# An antibody Fv against a Sulfitobacter DUF309 protein

The starting design was an antibody Fv set against a mostly helical face of a DUF309 domain-containing protein from Sulfitobacter.

Target: MPPYAYVPGQNARHPEDWFDQIKGSVTSGMSASALAQTQAFQAGLAYLKAGYFWECHEVLEAVWLQTPQETPEREMVQAFIQLANAQLKVRMNRPKAARRLCGIVQDHLQHLSGKGAILGQRPEDVQMILDEVRITLQ

Starting design: VH: QVQLQQSGAELMKPGASVKISCKSTGYLRPGTRMEWIKQRPGHGLEWIGEIRAGDGLTNYNEKFKGKATFTADTSSNTAYMQLSSLTFEDSAVYYCARGEYLPGSYLMDYWGQGTSVTVSS VL: DIVMTQSPSSLSASLGGRVTITCKASQDILHQVGWYQHRPGKGPRLLIHYASNLQPGIPSRFSGGGSGRDYSFNISNLEPEDIATYYCLQSNDLFTFGGGTKLEIK

Predicted complex (target, then binder):
């Protein structure tokens, strides 16, 4: 865990290389199963749960870059990244941006509907997190 | 490869309304957002707002609320922007663009050719 | 709204040369910047997203970088087809374009 959650405009950025080792767990050519087991993916999920939203985005971007285009895996990682971004906007007191990002996450989850678990994650569980964020934006 | 074809140039009088069309050659997923952008002569690009294809949900730049109105017809893969109560400040080239998720960001990946609107008395 | 201050407003450079265009955001935009090429008579074309990621089919002589509030865009080995106006776009909080940079090749 980083020593604090970075929130732009409220505290200092982490050193630029802080996440390099975690991101380095992702290499080209990895299968969906291998991507799900990377330190980057697991840290990203843990960061999201713990409220480290910027950090979640940083590490999951490395995973996203190695997902094949037009796959459920790519769209699931996109959904997590944008869900982290939406929650970051809530902390930055930017409710318009947060609502728009929630809409984008919702679109991803609707497209993933009925596909089962993707990278070990169920769209229904992500939907529950999204619903809680949207309630805070009312 | 998606292409966006916009309607032709419009010569309008002050106080009138104009409706610009943007037709996509490819299928528009219900979650796809069509973005609208203004460029006045000698000026840069300015985002007007967006419409989500599937349900018509809109999001407007505050500057353009009351000026621009978006609609969409998913059966024809066409989005529309209406500009009301035209003034000389509305003389511009207007673009549509497809909003798309790209790594870490949401940007406009394909753009229409532009529609020139000239407001002249 | 996030303001994007793009510099310079115009450039003139030689074929085969290199140019740099900068955008400064009014606040941290977290790499959420795209770079667009706008040739006369055509719609803009997306070249780079997320500060440094080239779009498919864009030549590697185009590049981008930066972080926080400060971003840059570079064209090396300038070619005649690079005559265009270039814009940055932030997508961190809705959308704001930079003022544009008109590139001419002498």

Binder residues are marked HC (heavy chain) or LC (light chain), and unmarked residues are the target's. Numbering is sequential along each chain.

At the center, HC Tyr101 and HC Pro103 lay against Trp64, while HC Tyr106 rested on Arg100 and Ile104. HC Glu35 and HC Glu50 formed salt bridges with Arg100, as HC Arg33 and HC Arg52 did with Asp107. The light chain reached from the loop bearing Tyr6 and Arg13, across Trp54 and His57, to Lys89 and Arg94.

All structures and outcomes here were computed, and none was measured experimentally. Each round altered the best design so far, called the parent.

Round 1. LC L30V shortened a CDR-L1 leucine that lay against Pro8 and Trp54. The variant ranked lower, and the parent stayed. No reliable pose emerged, but valine may have been too short to reach this nonpolar patch.

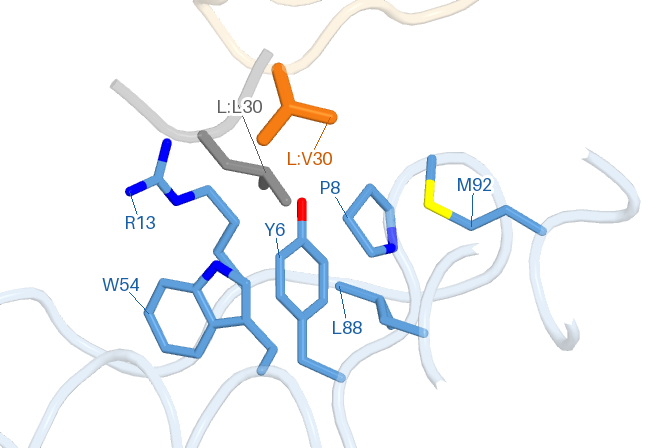
LC L30V, with the old side chain gray, the new one orange and target residues, including Pro8 and Trp54, blue. Dashes in these pictures mark polar contacts in a single prediction; some don't hold up in repeat predictions, and the text doesn't count them.

Round 2. LC D28E lengthened a CDR-L1 aspartate that hydrogen-bonded to Tyr6 and formed a salt bridge with Arg13. Predicted affinity fell, and the change was dropped. The modelled pose was uncertain. Since the charge was preserved, the placement of the carboxylate probably mattered.

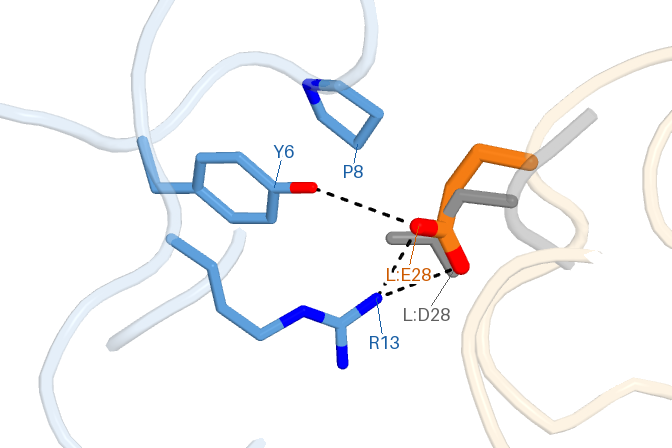
LC D28E beside Tyr6, Pro8 and Arg13.

Round 3. HC G104L and HC Y106R altered CDR-H3, where the glycine grazed His57 and Glu61 and the tyrosine rested on Arg100 and Ile104. The pair ranked far lower and was discarded. There was no dependable structure to inspect. An arginine facing Arg100 could be repelled, though this round did not separate the two changes.

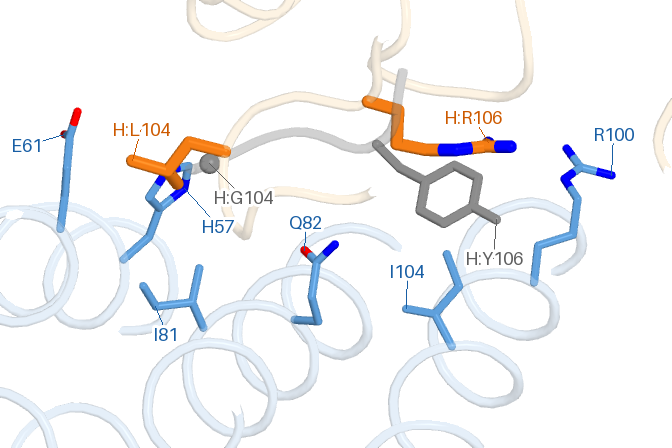
HC G104L and HC Y106R with His57, Glu61, Arg100 and Ile104.

Round 4. HC G31S replaced a CDR-H1 glycine lightly touching Asp107, and LC H31G removed a CDR-L1 histidine that brushed Arg13. Predicted affinity fell sharply, so neither was kept. The binder could not be placed with confidence, and such faint original contacts do not explain the loss. Exchanging glycines may have disturbed the shape of either loop.

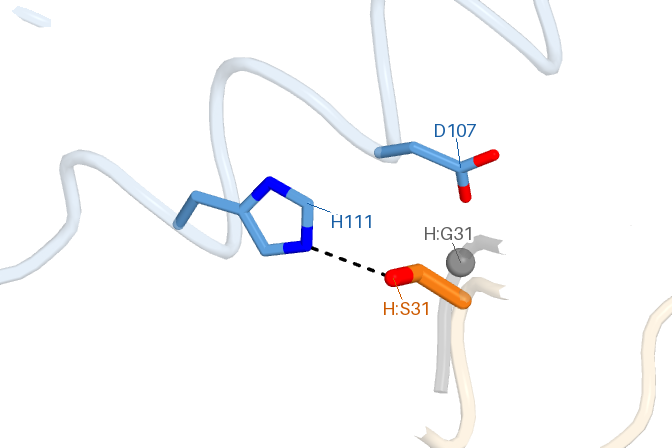
HC G31S near Asp107 and His111.

Round 5. LC H31R put arginine in place of the same histidine at the edge of Arg13. This design ranked higher and became the parent. The arginine found no stable partner on the target, while HC Tyr106 left Arg100 and LC Asn92 lost its hydrogen bond to Arg94. The contacts therefore leave the gain unexplained.

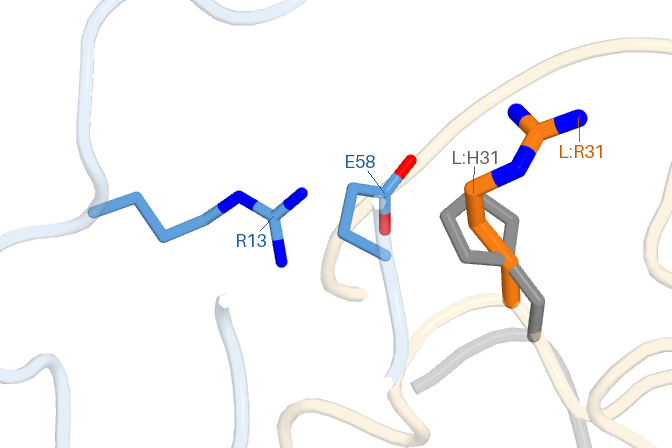
LC H31R with Arg13 and Glu58.

Round 6. HC E50H replaced the CDR-H2 glutamate paired with Arg100, and HC L102Y enlarged a CDR-H3 leucine that skimmed Trp64. The result ranked far below the parent and was set aside. No trustworthy pose was obtained. Losing the negative charge beside Arg100 is a plausible cause, although the bulkier tyrosine may have contributed.

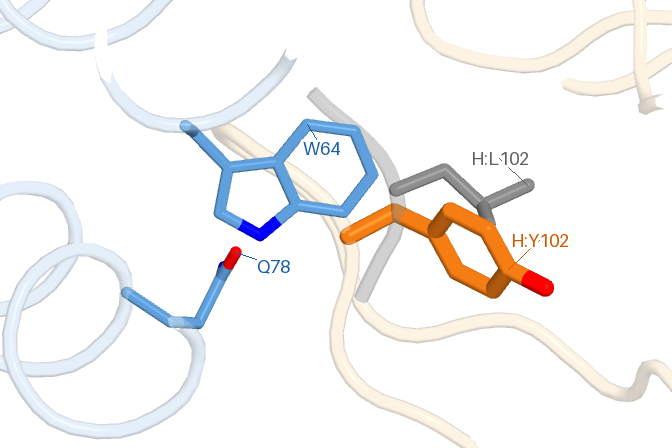
HC L102Y near Trp64 and Gln78.

Round 7. HC G104L, at the glycine grazing His57 and Glu61, came with LC N92D, at a CDR-L3 asparagine that hydrogen-bonded to Lys89 through backbone and side chain. Predicted affinity rose, and both changes were carried forward. The leucine nestled against Glu61, Trp64 and Ile81, and the aspartate formed a salt bridge with Lys89. HC Tyr106 returned to Arg100 and LC Asp93 settled against Arg94, while HC Arg52 lost its bridge to Asp107. Added packing, the new charge pair or both could account for the gain. Leucine was evidently tolerable here, which casts suspicion on HC Y106R in round 3.

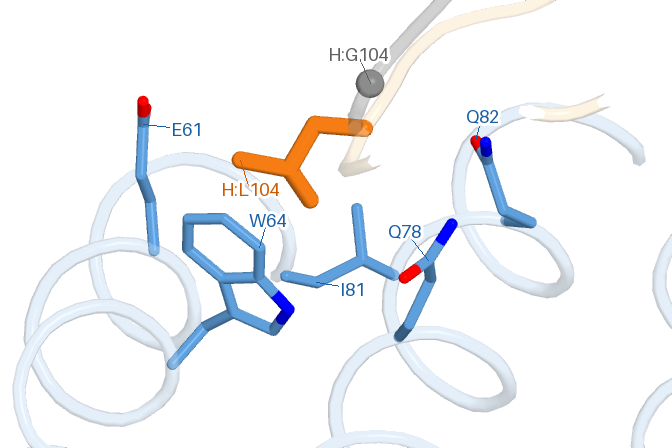
HC G104L among Glu61, Trp64 and Ile81, with the old binder laid onto the new pose.

Round 8. LC D28E was tried on the new parent, whose aspartate touched Pro8 besides bonding to Tyr6 and Arg13. It ranked lower, and aspartate stayed. Glutamate kept the Pro8 contact but lost both polar interactions. Elsewhere, LC Tyr50 lost a hydrogen bond to His57, and HC Arg33 no longer sat near the like-charged Arg100. The extra methylene probably carried the carboxylate out of position, consistent with round 2.

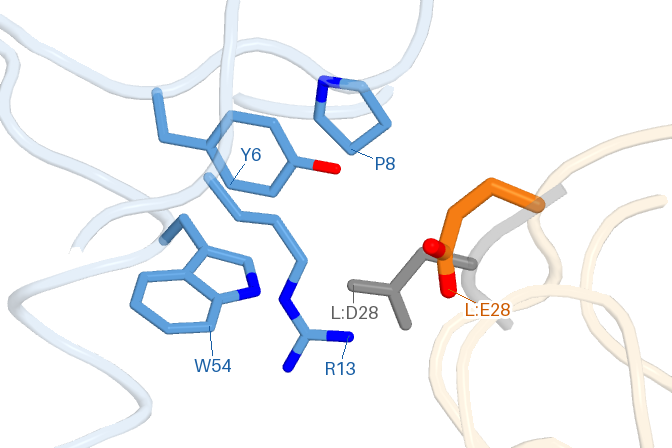
LC D28E with Tyr6, Pro8, Arg13 and Trp54.

Round 9. LC D93W put tryptophan in place of a CDR-L3 aspartate that lay against Arg94 and paired with its charge. A large fall in predicted affinity followed, and the parent was retained. The pose was unreliable, but a neutral indole cannot make that salt bridge and may also have crowded the site.

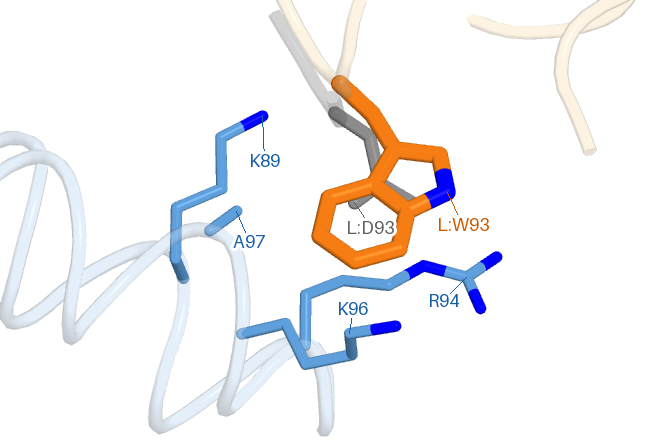
LC D93W among Lys89, Arg94, Lys96 and Ala97.

Round 10. HC G31Y and HC E50W placed aromatic rings at the glycine brushing Asp107 and the glutamate bridging to Arg100. The variant ranked far lower and was dropped. Its placement was uncertain. As in round 6, the acid facing Arg100 was gone, which suggests that it mattered, but neither round changed it alone.

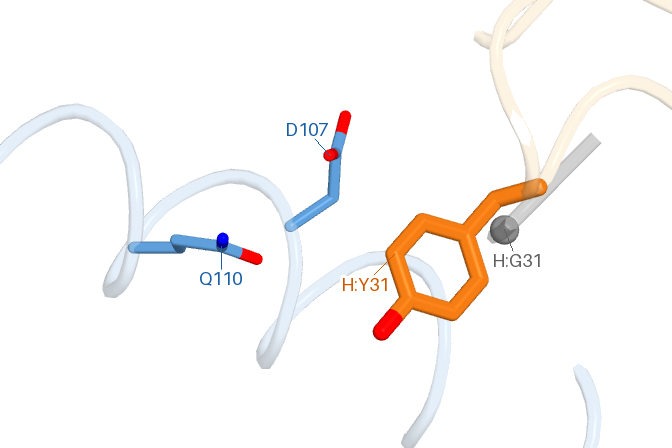
HC G31Y near Asp107 and Gln110.

Round 11. LC L94I exchanged a CDR-L3 leucine resting on Lys96 for its isomer. Predicted affinity fell steeply, so leucine remained. Isoleucine made no lasting target contact, and neighboring LC Asp93 lost its packing against Arg94. Branching closer to the backbone may have both spoiled the fit against the lysine's hydrocarbon stem and shifted the loop.

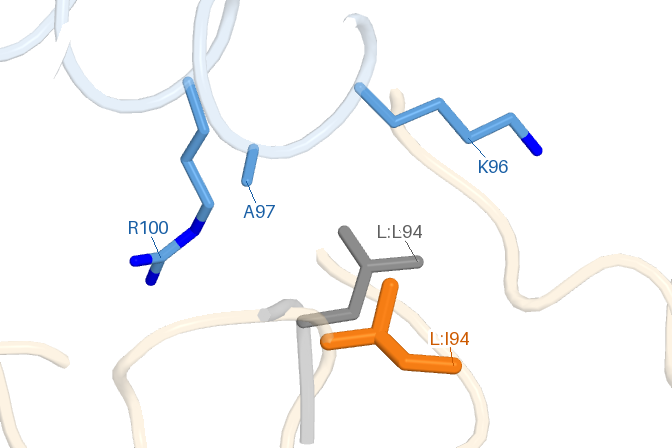
LC L94I with Lys96, Ala97 and Arg100.

Round 12. LC Y50F removed the hydroxyl from a CDR-L2 tyrosine that hydrogen-bonded to His57 and Glu61 and leaned on the latter. The design ranked far lower and was not kept. The ring still met Glu61, but both hydrogen bonds vanished. Also lost were the bond from LC Asp28 to Tyr6 and the packing of HC Leu104 with Ile81 and LC Asp93 with Arg94. The hydroxyl probably helped hold the wider interface in register.

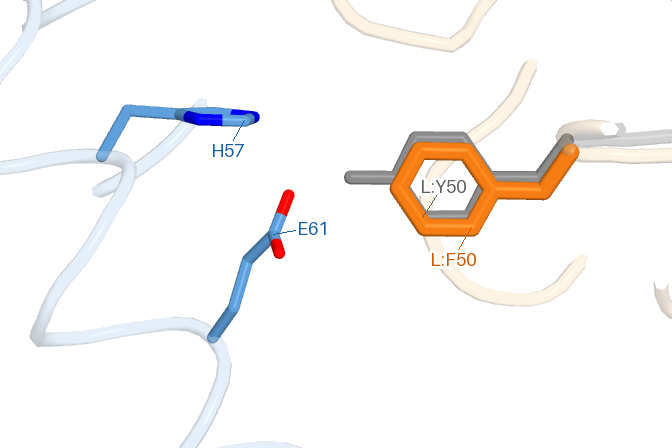
LC Y50F beside His57 and Glu61.

Round 13. HC N59Q lengthened a CDR-H2 asparagine that only just reached Lys96. Predicted affinity was essentially unchanged, and the parent stood. Glutamine lay more fully against Lys96, and HC Arg33 was no longer close to Arg100. Apparently the extra contact was worth little, perhaps because ordering two flexible side chains has a cost.

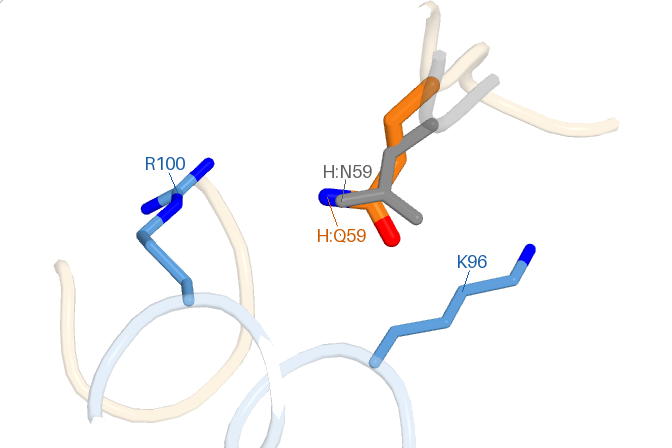
HC N59Q near Lys96 and Arg100.

Round 14. HC G99L added a side chain at the base of CDR-H3, where glycine had no consistent contact with the target. The variant ranked far higher and became the parent. The leucine itself only grazed Arg100, but HC Glu50 now packed against that arginine, and both HC Tyr106 and the backbone of HC Leu104 gained hydrogen bonds to Gln78. In exchange, HC Leu104 left Ile81 and HC Tyr106 left Arg100. The benefit was probably indirect, with leucine bracing the loop in a better-fitting shape.

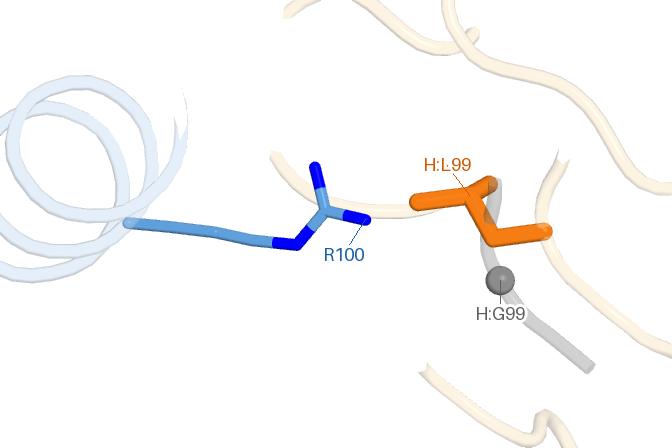
HC G99L near Arg100.

Round 15. LC L30V was tried on this parent, in which the leucine lay against Trp54 and His57. Predicted affinity fell a long way, and leucine was retained. Valine scarcely reached either ring, supporting the inference from round 1 that this position needed the longer side chain.

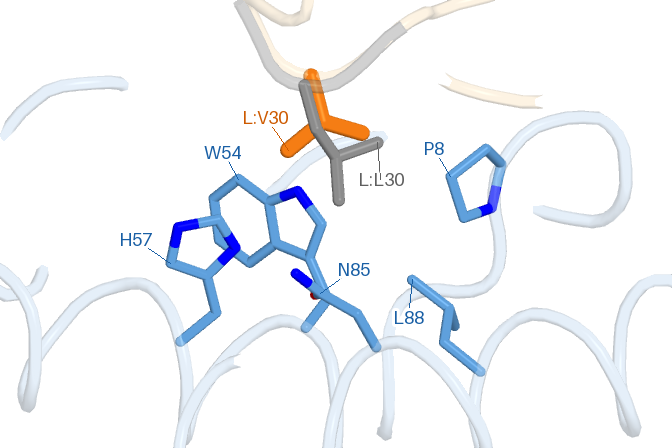
LC L30V with Pro8, Trp54, His57 and Leu88.

The best design came from round 14 and carried HC G99L, HC G104L, LC H31R and LC N92D. It ranked far higher than the start, and its interface was predicted with confidence.

Final design: VH: QVQLQQSGAELMKPGASVKISCKSTGYLRPGTRMEWIKQRPGHGLEWIGEIRAGDGLTNYNEKFKGKATFTADTSSNTAYMQLSSLTFEDSAVYYCARLEYLPLSYLMDYWGQGTSVTVSS VL: DIVMTQSPSSLSASLGGRVTITCKASQDILRQVGWYQHRPGKGPRLLIHYASNLQPGIPSRFSGGGSGRDYSFNISNLEPEDIATYYCLQSDDLFTFGGGTKLEIK

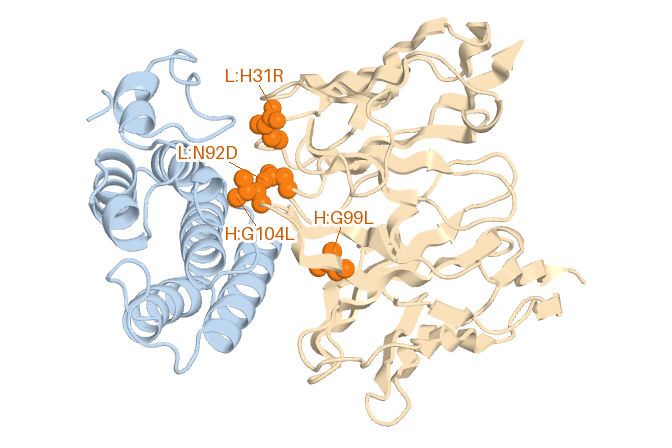
The final complex, with the target pale blue, the binder pale orange and side chains that differ from the start as orange spheres.

The predictions favored acidic side chains opposite the target's basic stretch: LC Asp92 at Lys89, LC Asp93 at Arg94, HC Glu62 at Lys96 and HC Glu50 at Arg100. They also favored a precise light-chain fit, with short LC Asp28 at Tyr6 and Arg13, the hydroxyl of LC Tyr50 at His57 and Glu61, LC Leu30 against Trp54, and LC Leu94 in CDR-L3.

In CDR-H3, the preferred design had leucines in place of two glycines, with HC Leu99 apparently shaping the loop and HC Leu104 joining HC Pro103 on Trp64. That loop hydrogen-bonded to Gln78, while HC Tyr101 and HC Tyr106 covered Ile104. The predictions argued against replacing the acids that face arginines with aromatic rings, and against seemingly conservative changes that alter length, move a branch or remove a hydroxyl at the closely fitted light-chain positions.